Substitutions in a minibinder against a Prolixibacteraceae sigma-70 factor

The target was RNA polymerase sigma-70 factor from Prolixibacteraceae, possibly just one domain of it.

Target sequence: MDEDREKYNLKESQSVLLEHIFRQMYAPLFFYALKFVESEEVAKDLVQDAFLNILKQKEKKIDNLKAFLYRSVRNNCLNYLEHLRVEREFKAAEIERSAREIQFYDTHQTLVEKEWHQDLKKAVDELPDKYRIPFKMSRFEELKNKEIAEKLQLPVRTVETQIYRAMVILREKFKNKVLTLFLGFFSKK

Starting minibinder: MSESRKRRIALFQIKIYFMLRPIPQSTSISELYEIFRETLDRAGMNVSEETFRRTADRVLRERGYSEDERREITDFLGEAYAVFREIIRRL

Predicted starting complex, target first:
Amino acid sequence: MDEDREKYNLKESQSVLLEHIFRQMYAPLFFYALKFVESEEVAKDLVQDAFLNILKQKEKKIDNLKAFLYRSVRNNCLNYLEHLRVEREFKAAEIERSAREIQFYDTHQTLVEKEWHQDLKKAVDELPDKYRIPFKMSRFEELKNKEIAEKLQLPVRTVETQIYRAMVILREKFKNKVLTLFLGFFSKK
Amino acid sequence: MSESRKRRIALFQIKIYFMLRPIPQSTSISELYEIFRETLDRAGMNVSEETFRRTADRVLRERGYSEDERREITDFLGEAYAVFREIIRRL
Repeated sequence: MDEDREKYNLKESQSVLLEHIFRQMYAPLFFYALKFVESEEVAKDLVQDAFLNILKQKEKKIDNLKAFLYRSVRNNCLNYLEHLRVEREFKAAEIERSAREIQFYDTHQTLVEKEWHQDLKKAVDELPDKYRIPFKMSRFEELKNKEIAEKLQLPVRTVETQIYRAMVILREKFKNKVLTLFLGFFSKK
Repeated sequence: MSESRKRRIALFQIKIYFMLRPIPQSTSISELYEIFRETLDRAGMNVSEETFRRTADRVLRERGYSEDERREITDFLGEAYAVFREIIRRL
């Protein structure tokens, strides 16, 4: 029996076989990945991830390893592109929200008004997300409660409660500063 | 302090009042503030709340609000005018 064949076929063979397949398949898979993604560094990472997926599989279950690798690389590339698209959509929405917020806060102000503006912005930013998001949609984006409910997929009554809770929290943070503005008005309501 | 400066400071605090209170759903916070400012321009800052409310109702009618909407918004703005008057008095 051939010693070289037996060595490759018996006990140490998984590591040696995977290294051999990597050397043969890496370049074809890399250029295949470049058909989906433009970054060479991303393409390298996604191909390497496909090989790592093999290490998580038992060798016996992979009948066509070449086809498995191409499928894995394709799936990794498509998942990467989807995450990139989602990130761009979130960034665009955040930029628009920030611009509306800046327009509200960035007005001509006295020194006293500037201090109030800064304190209000800080207090709003410190709200729990559950209350902050619908509050900002209502006050900075000027959406009506029904519109907010549609966008957040919540009952209108829930949106009303969330905005009310935001207002309660904010009024508590400003009760001493707001007292000159709202003497007794909020304490009764 | 000048009356013009007092008006500006009080109007800023009314913006905060609008943010921290439930507002009529028939309108927006920006439109409420514009209507409040226009009503002040027409009625003046030293009128009774009743006179302010009647002036606000005229402004709202000119903007096409229904009778039910005008009643709701005028009630809100009347309360805001009372706060505005208190701010002015304390300045």

Every structure and effect described here was predicted, and nothing was measured.

Round 1 made Leu20Glu in the binder's first helix. Leu20 had rested against target Leu170, Arg171 and Phe186, with a backbone hydrogen bond to Arg171. With this substitution, predicted binding fell sharply below the baseline, the best design so far. No reliable complex emerged, probably because a charged carboxylate was costly to bury among mostly nonpolar groups.

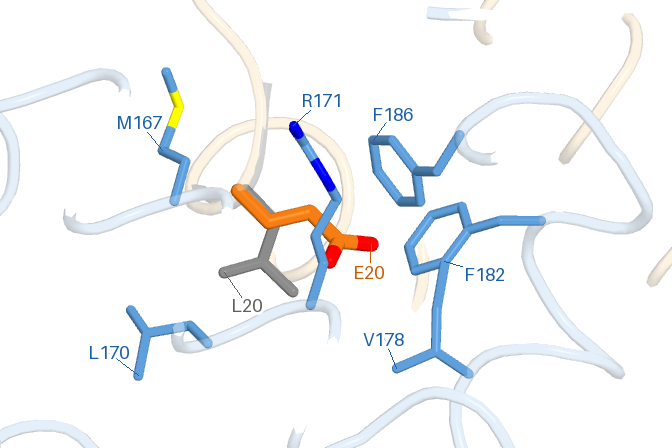
Leu20Glu overlaid on the earlier pose, with the old side chain gray, the new one orange and target residues, including Leu170, Arg171 and Phe186, blue. The close-ups each come from a single predicted structure, whose polar contacts are dashed; the text goes by what most predictions agree on, which may be fewer bonds.

Round 2 tried Arg8Ile, also in helix 1, where the arginine only grazed target Thr110 and Glu113. Versus the baseline, it was predicted to bind much worse. Ile8 found no lasting contact, the binder shifted, and its Arg5 met target Tyr105. Losing a positive charge near Glu113 may have mattered, though such light contacts hardly explained the size of the drop.

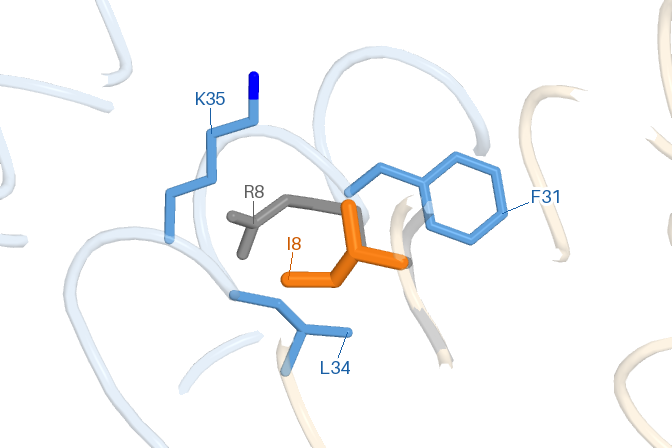
Arg8Ile with the old binder overlaid on the new pose, near target Phe31, Leu34 and Lys35.

Round 3 put Arg21Trp in the loop after helix 1. Arg21 had lain against target Phe186 and Lys189, its backbone hydrogen-bonded to Arg139. This binder engaged the target more tightly in the model and became the baseline. Trp21 kept the backbone bond and leaned on target Arg171, while the pose moved and binder Ile87 left target Leu181. An uncharged, flat indole plausibly suited this basic patch better than another positive charge.

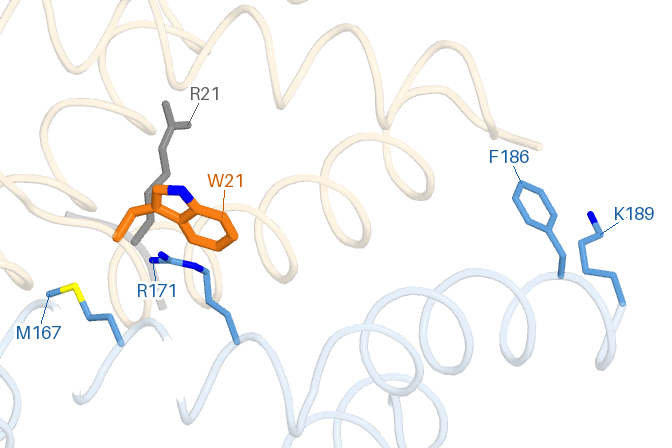
Arg21Trp beside target Met167, Arg171, Phe186 and Lys189.

Round 4 combined Met1Tyr, Arg5Met and Phe12Asn. Met1 and Arg5 had no regular target partners, whereas Phe12, in helix 1, sat against target Glu113 and Trp116. The predicted consequence was a loss of binding, so the set was dropped. In a shifted pose, Asn12 hydrogen-bonded to target His108 and Glu113, and the other two still made no lasting contact. Giving up aromatic packing on Trp116 was a likely cost, though it was not isolated.

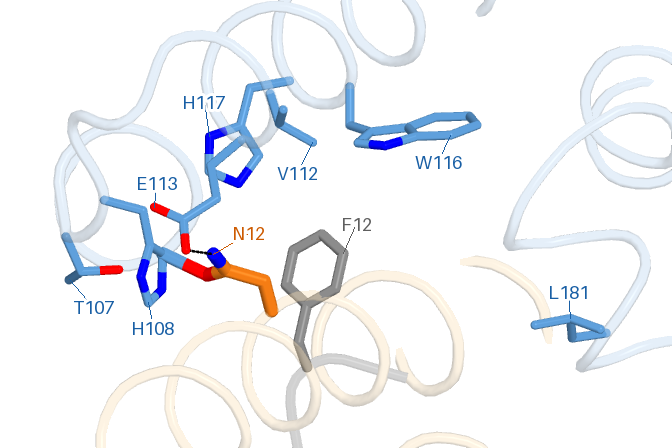
Phe12Asn among target His108, Glu113, Trp116 and His117.

Round 5 tested Ile16Tyr, at a helix 1 position that touched target Trp116. With tyrosine there, modelled binding was greatly reduced. The binder had no dependable placement, perhaps because a long ring with a polar tip could not fit the space isoleucine had filled.

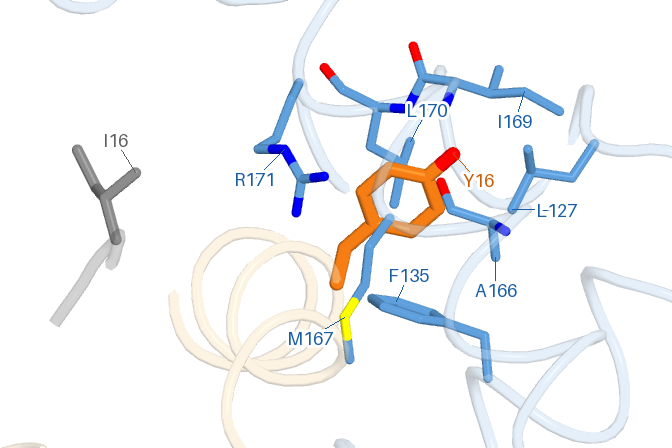
Ile16Tyr overlaid on the earlier pose, near target Phe135, Met167 and Leu170.

Round 6 introduced Pro22Glu in the loop, where the proline nestled against target Met167. Compared with the baseline, it was expected to bind far worse. No convincing pose was found. Glutamate presumably both loosened the loop and brought charge to a nonpolar contact.

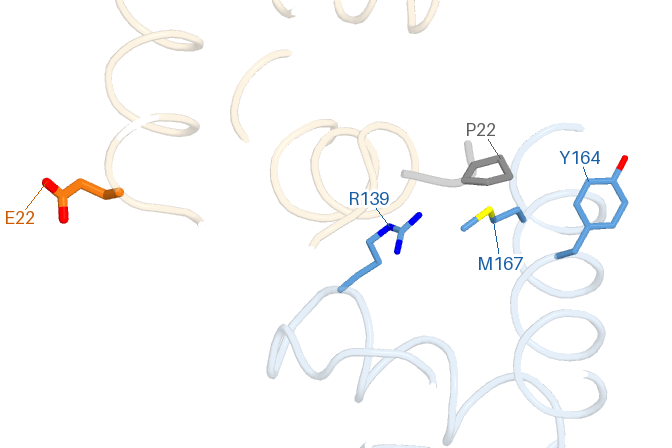
Pro22Glu overlaid on the earlier pose, near target Arg139, Tyr164 and Met167.

Round 7 made Leu20Pro. Leucine still contacted target Leu170 and Arg171, with its backbone bond to the latter. The proline variant held the target far less tightly in the prediction, and its placement was uncertain. Proline lacks leucine's reach and a backbone NH, so it probably filled the site poorly and distorted the end of the helix.

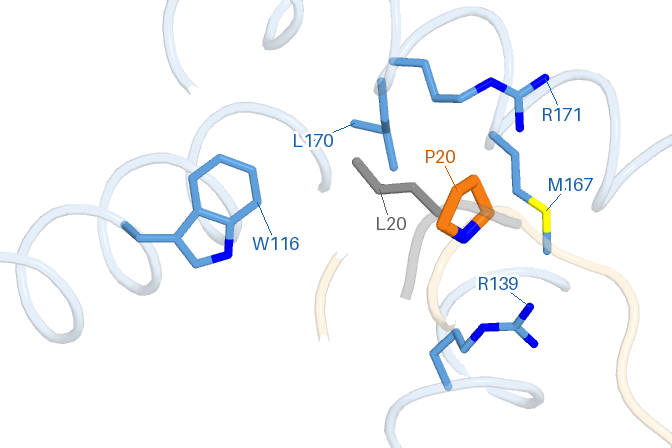
Leu20Pro overlaid on the earlier pose, near target Met167, Leu170 and Arg171.

Round 8 tried Thr39Ile in helix 2, at a residue with no consistent target contact. The computed result was a gain in binding, and this became the baseline, with Trp21 retained. Ile39 stayed off the target too, but the pose adjusted and binder Arg8 gained a hydrogen bond to target Gln109. The effect seemed indirect, perhaps through better packing within the binder.

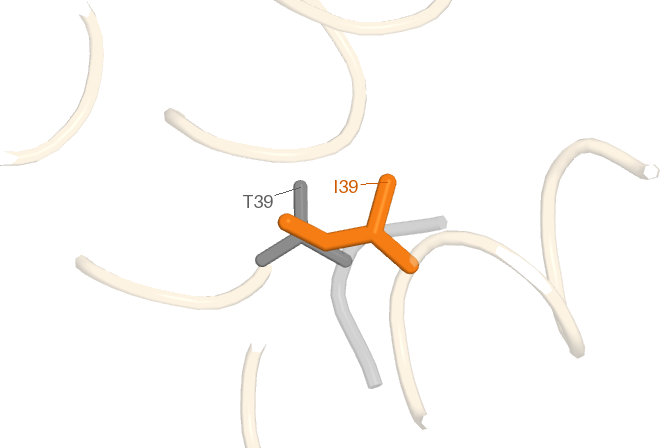
Thr39Ile, with no target residue close enough to be drawn.

Round 9 made Ser28Thr in the loop before helix 2. Ser28 had touched and hydrogen-bonded to target Glu142. With threonine in place, predicted binding dropped steeply, and no trustworthy complex formed. Threonine keeps the hydroxyl, so its added methyl branch may have crowded the site or strained the loop.

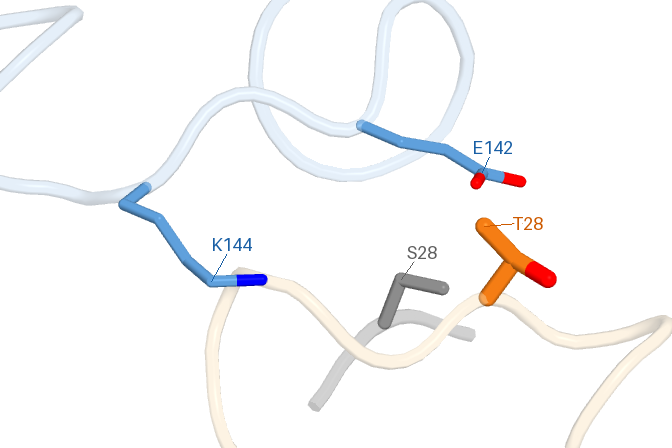
Ser28Thr overlaid on the earlier pose, beside target Glu142 and Lys144.

Round 10 tested Gln13Val in helix 1, where glutamine lay against target Trp116. Against the baseline, it was computed to bind worse. Val13 had no lasting partner, the pose changed, and binder Arg8 lost its hydrogen bond to target Gln109. Valine was probably too short to reach across.

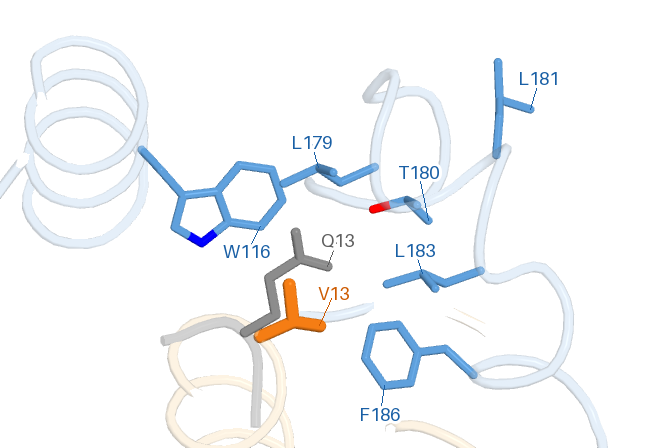
Gln13Val near target Trp116, Leu179, Thr180 and Leu183.

Round 11 combined Gln25Asp, Ile29Val and Ile87Val. Gln25, in the loop, touched target Asn145 and hydrogen-bonded to its backbone. Ile29, in helix 2, rested on target Glu142, and Ile87, in helix 4, brushed Thr180 and Leu181. The variant was predicted to hold the target about as tightly as the baseline, which was kept. Asp25 preserved the Asn145 contacts, while both valines made only glancing ones. The pose shifted, with gains and losses along helix 1 that may have cancelled.

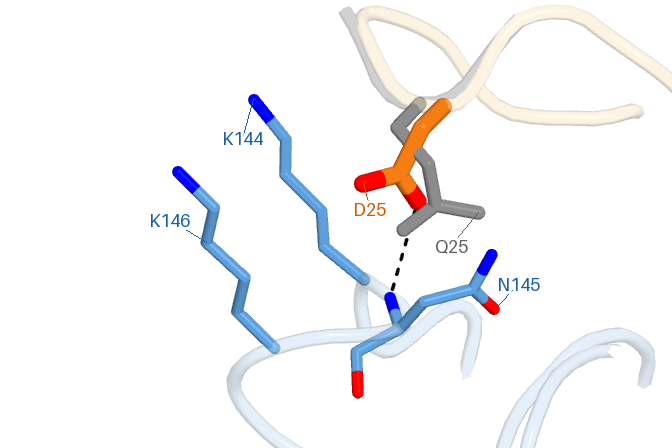
Gln25Asp with the old binder overlaid on the new pose, near target Lys144, Asn145 and Lys146.

Round 12 brought together Arg8His, Leu20Tyr and Thr27Glu. Arg8 had a hydrogen bond to target Gln109 and a salt bridge to Glu113, Leu20 sat on Leu170 and Arg171, and Thr27 made a backbone bond to Lys144. The predicted consequence was a large loss, with no credible pose. A missing salt bridge or an oversized ring at position 20 could have contributed, but the effects could not be separated.

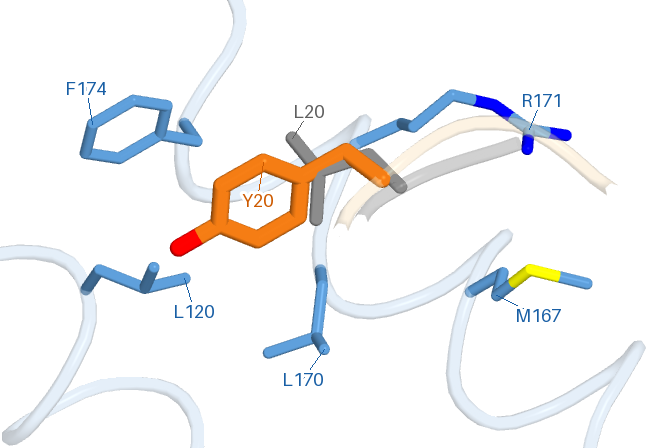
Leu20Tyr overlaid on the earlier pose, near target Leu170, Arg171 and Phe174.

Round 13 made Phe12Ala, replacing a ring that contacted target Glu113, Trp116 and His117. With alanine there, modelled binding was much weaker. Ala12 lost steady contact and the binder moved, pulling its Arg8 off target Gln109 and its Met19 off target Phe135. Together with round 4, this suggested that the large aromatic side chain helped seat the whole helix.

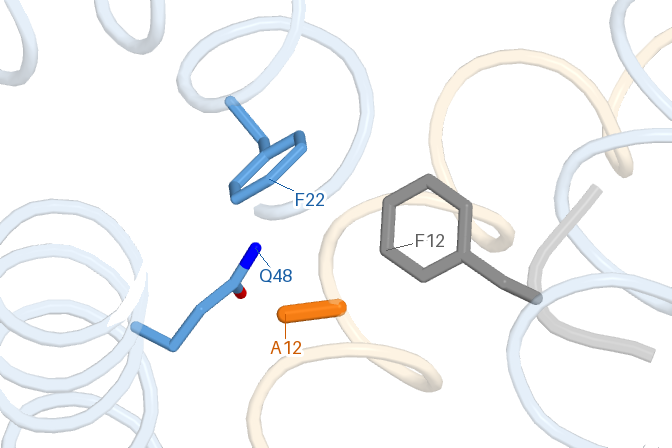
Phe12Ala with the old binder overlaid on the new pose, near target Phe22 and Gln48.

Round 14 combined Arg8Gln, Gln13Glu and Leu20Glu. The old residues contacted target Gln109 and Glu113, Trp116, and Leu170 and Arg171, respectively. Versus the baseline, the set was predicted to bind far worse, and it gave no reliable complex. Leu20Glu had done likewise alone, so little could be learned about the other two.

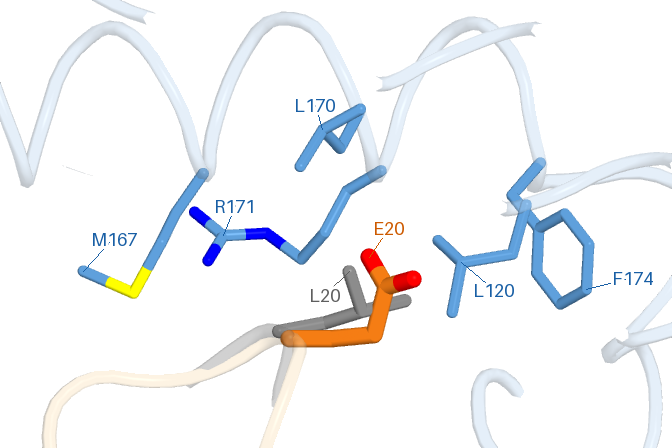
Leu20Glu overlaid on the earlier pose, near target Leu120, Leu170, Arg171 and Phe174.

Round 15 tried Leu20Val, Pro22Val and Ile23Glu. Leu20 lay on target Leu170 and Arg171, Pro22 on Met167, and Ile23 just reached Arg139. This binder engaged the target far less tightly in the model and had no dependable pose. Both valines were nonpolar, hinting that shape mattered here as well, although the added glutamate could also have been responsible.

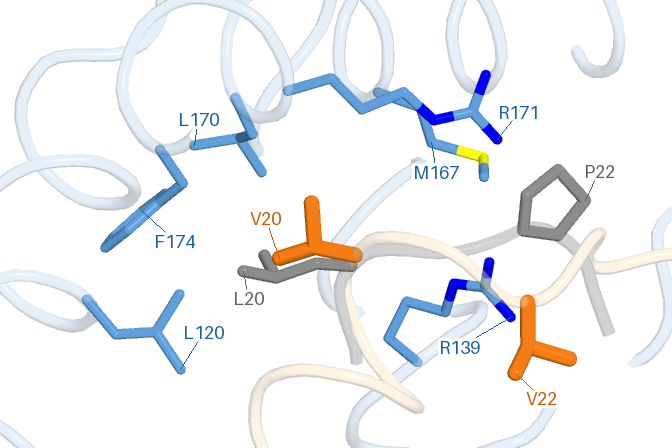
Leu20Val and Pro22Val near target Met167, Leu170 and Arg171.

Round 16 made Ile16Leu, Ile23Val and Ile87Val. In the baseline, Ile16 contacted target Phe174, while Ile23 skimmed Arg139 and Ile87 skimmed Thr180 and Leu181. The computed effect was a loss of binding. Leu16 met target Trp116, Val23 still skimmed Arg139, and Val87 reached Leu179. The shifted binder gained contacts with target Leu183 and Ser187 but gave up packing at Phe104, Gln109 and Glu142. Small shape changes apparently reseated it, though no single cause was isolated.

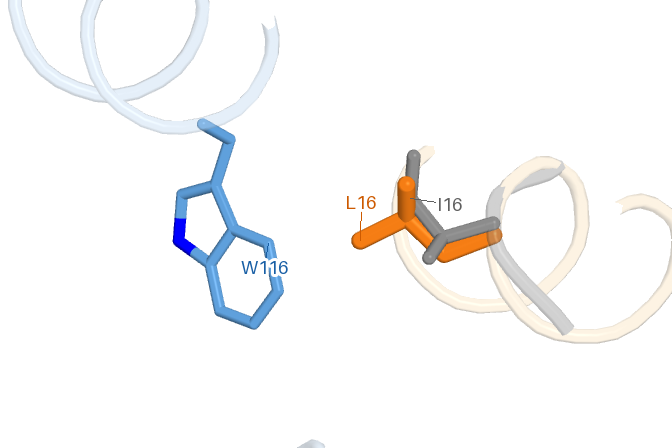
Ile16Leu with the old binder overlaid on the new pose, beside target Trp116.

Round 17 combined Arg5Met, Ile29Lys and Val83Ile. Arg5 had no regular partner, Ile29 rested on target Glu142, and Val83, in helix 4, touched Leu181. With these applied, predicted binding was enhanced, and all three joined the baseline. Met5 settled against target Tyr105 and Asp106, and Ile83 against Phe186. Lys29 lay along target Arg139 and made both a salt bridge and a backbone hydrogen bond to Glu142. As the pose shifted, binder Arg8 traded its hydrogen bond to target Gln109 for one to Thr110 and a salt bridge to Asp106. Charge pairing and added nonpolar packing both plausibly helped, but no substitution could be credited alone.

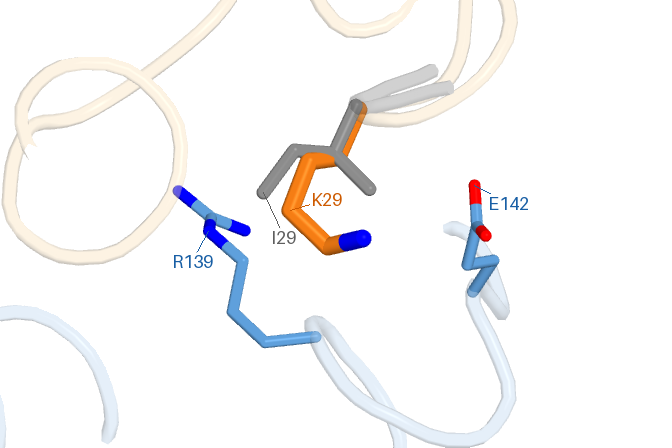
Ile29Lys beside target Arg139 and Glu142.

Round 18 tested Ser28Ala, removing the hydroxyl that hydrogen-bonded to target Glu142. It was predicted to bind about as well as the baseline, so serine stayed. Ala28 still touched Glu142, while binder Ile87 lost contact with target Phe182. Read alongside Ser28Thr, this suggested that small size mattered more than the hydrogen bond.

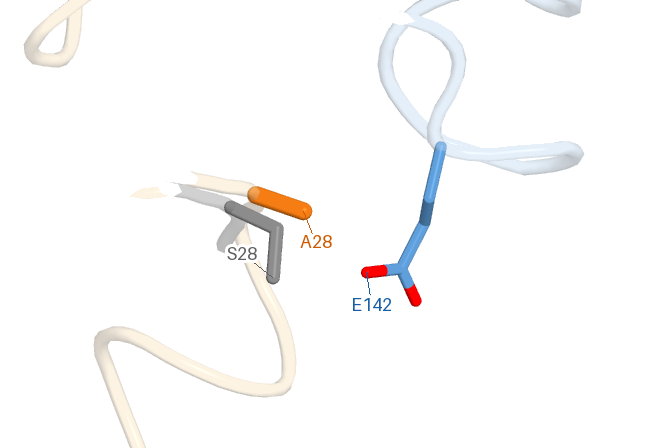
Ser28Ala beside target Glu142.

The best design overall came from round 17 and carried Arg5Met, Arg21Trp, Ile29Lys, Thr39Ile and Val83Ile. It was predicted to bind far better than the starting design, with a confidently modelled interface.

Final minibinder: MSESMKRRIALFQIKIYFMLWPIPQSTSKSELYEIFREILDRAGMNVSEETFRRTADRVLRERGYSEDERREITDFLGEAYAIFREIIRRL

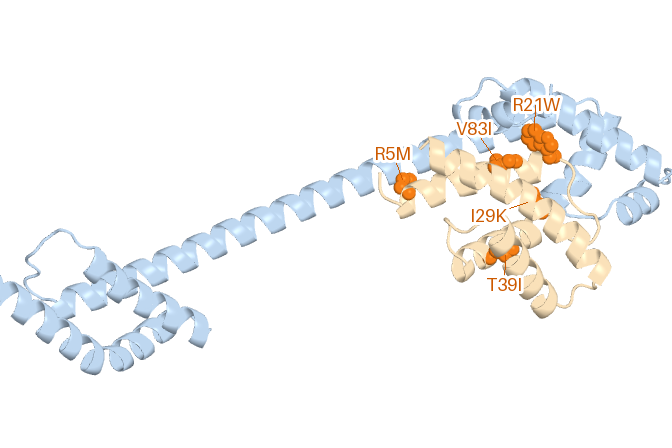
The final complex, with the target pale blue, the binder pale orange and side chains that differ from the start shown as orange spheres.

The predictions favored a closely fitted nonpolar core on helix 1 and the following loop. That meant an aromatic ring at binder position 12 against target Trp116, isoleucine at 16 against Trp116 and Leu183, leucine at 20 against Leu170 and Arg171, and proline at 22 against Met167. Tryptophan was preferred to arginine at 21, and glutamine to valine at 13. Binder Met19, never varied, lay among target Trp116, Leu120, Phe135, Arg139 and Phe140, while helix 4 covered Phe182, Phe185 and Phe186.

Around that core, the models favored positive side chains facing the target's acids: binder Arg8 at Asp106 and Glu113 and, less certainly, Lys29 at Glu142. Position 28 suited a small residue, and isoleucine at 39 helped without touching the target. The changes to avoid, by these predictions, were glutamate at 20 or 22, proline at 20, tyrosine at 16, a branched residue at 28, a small one at 12 and loss of the arginine at 8.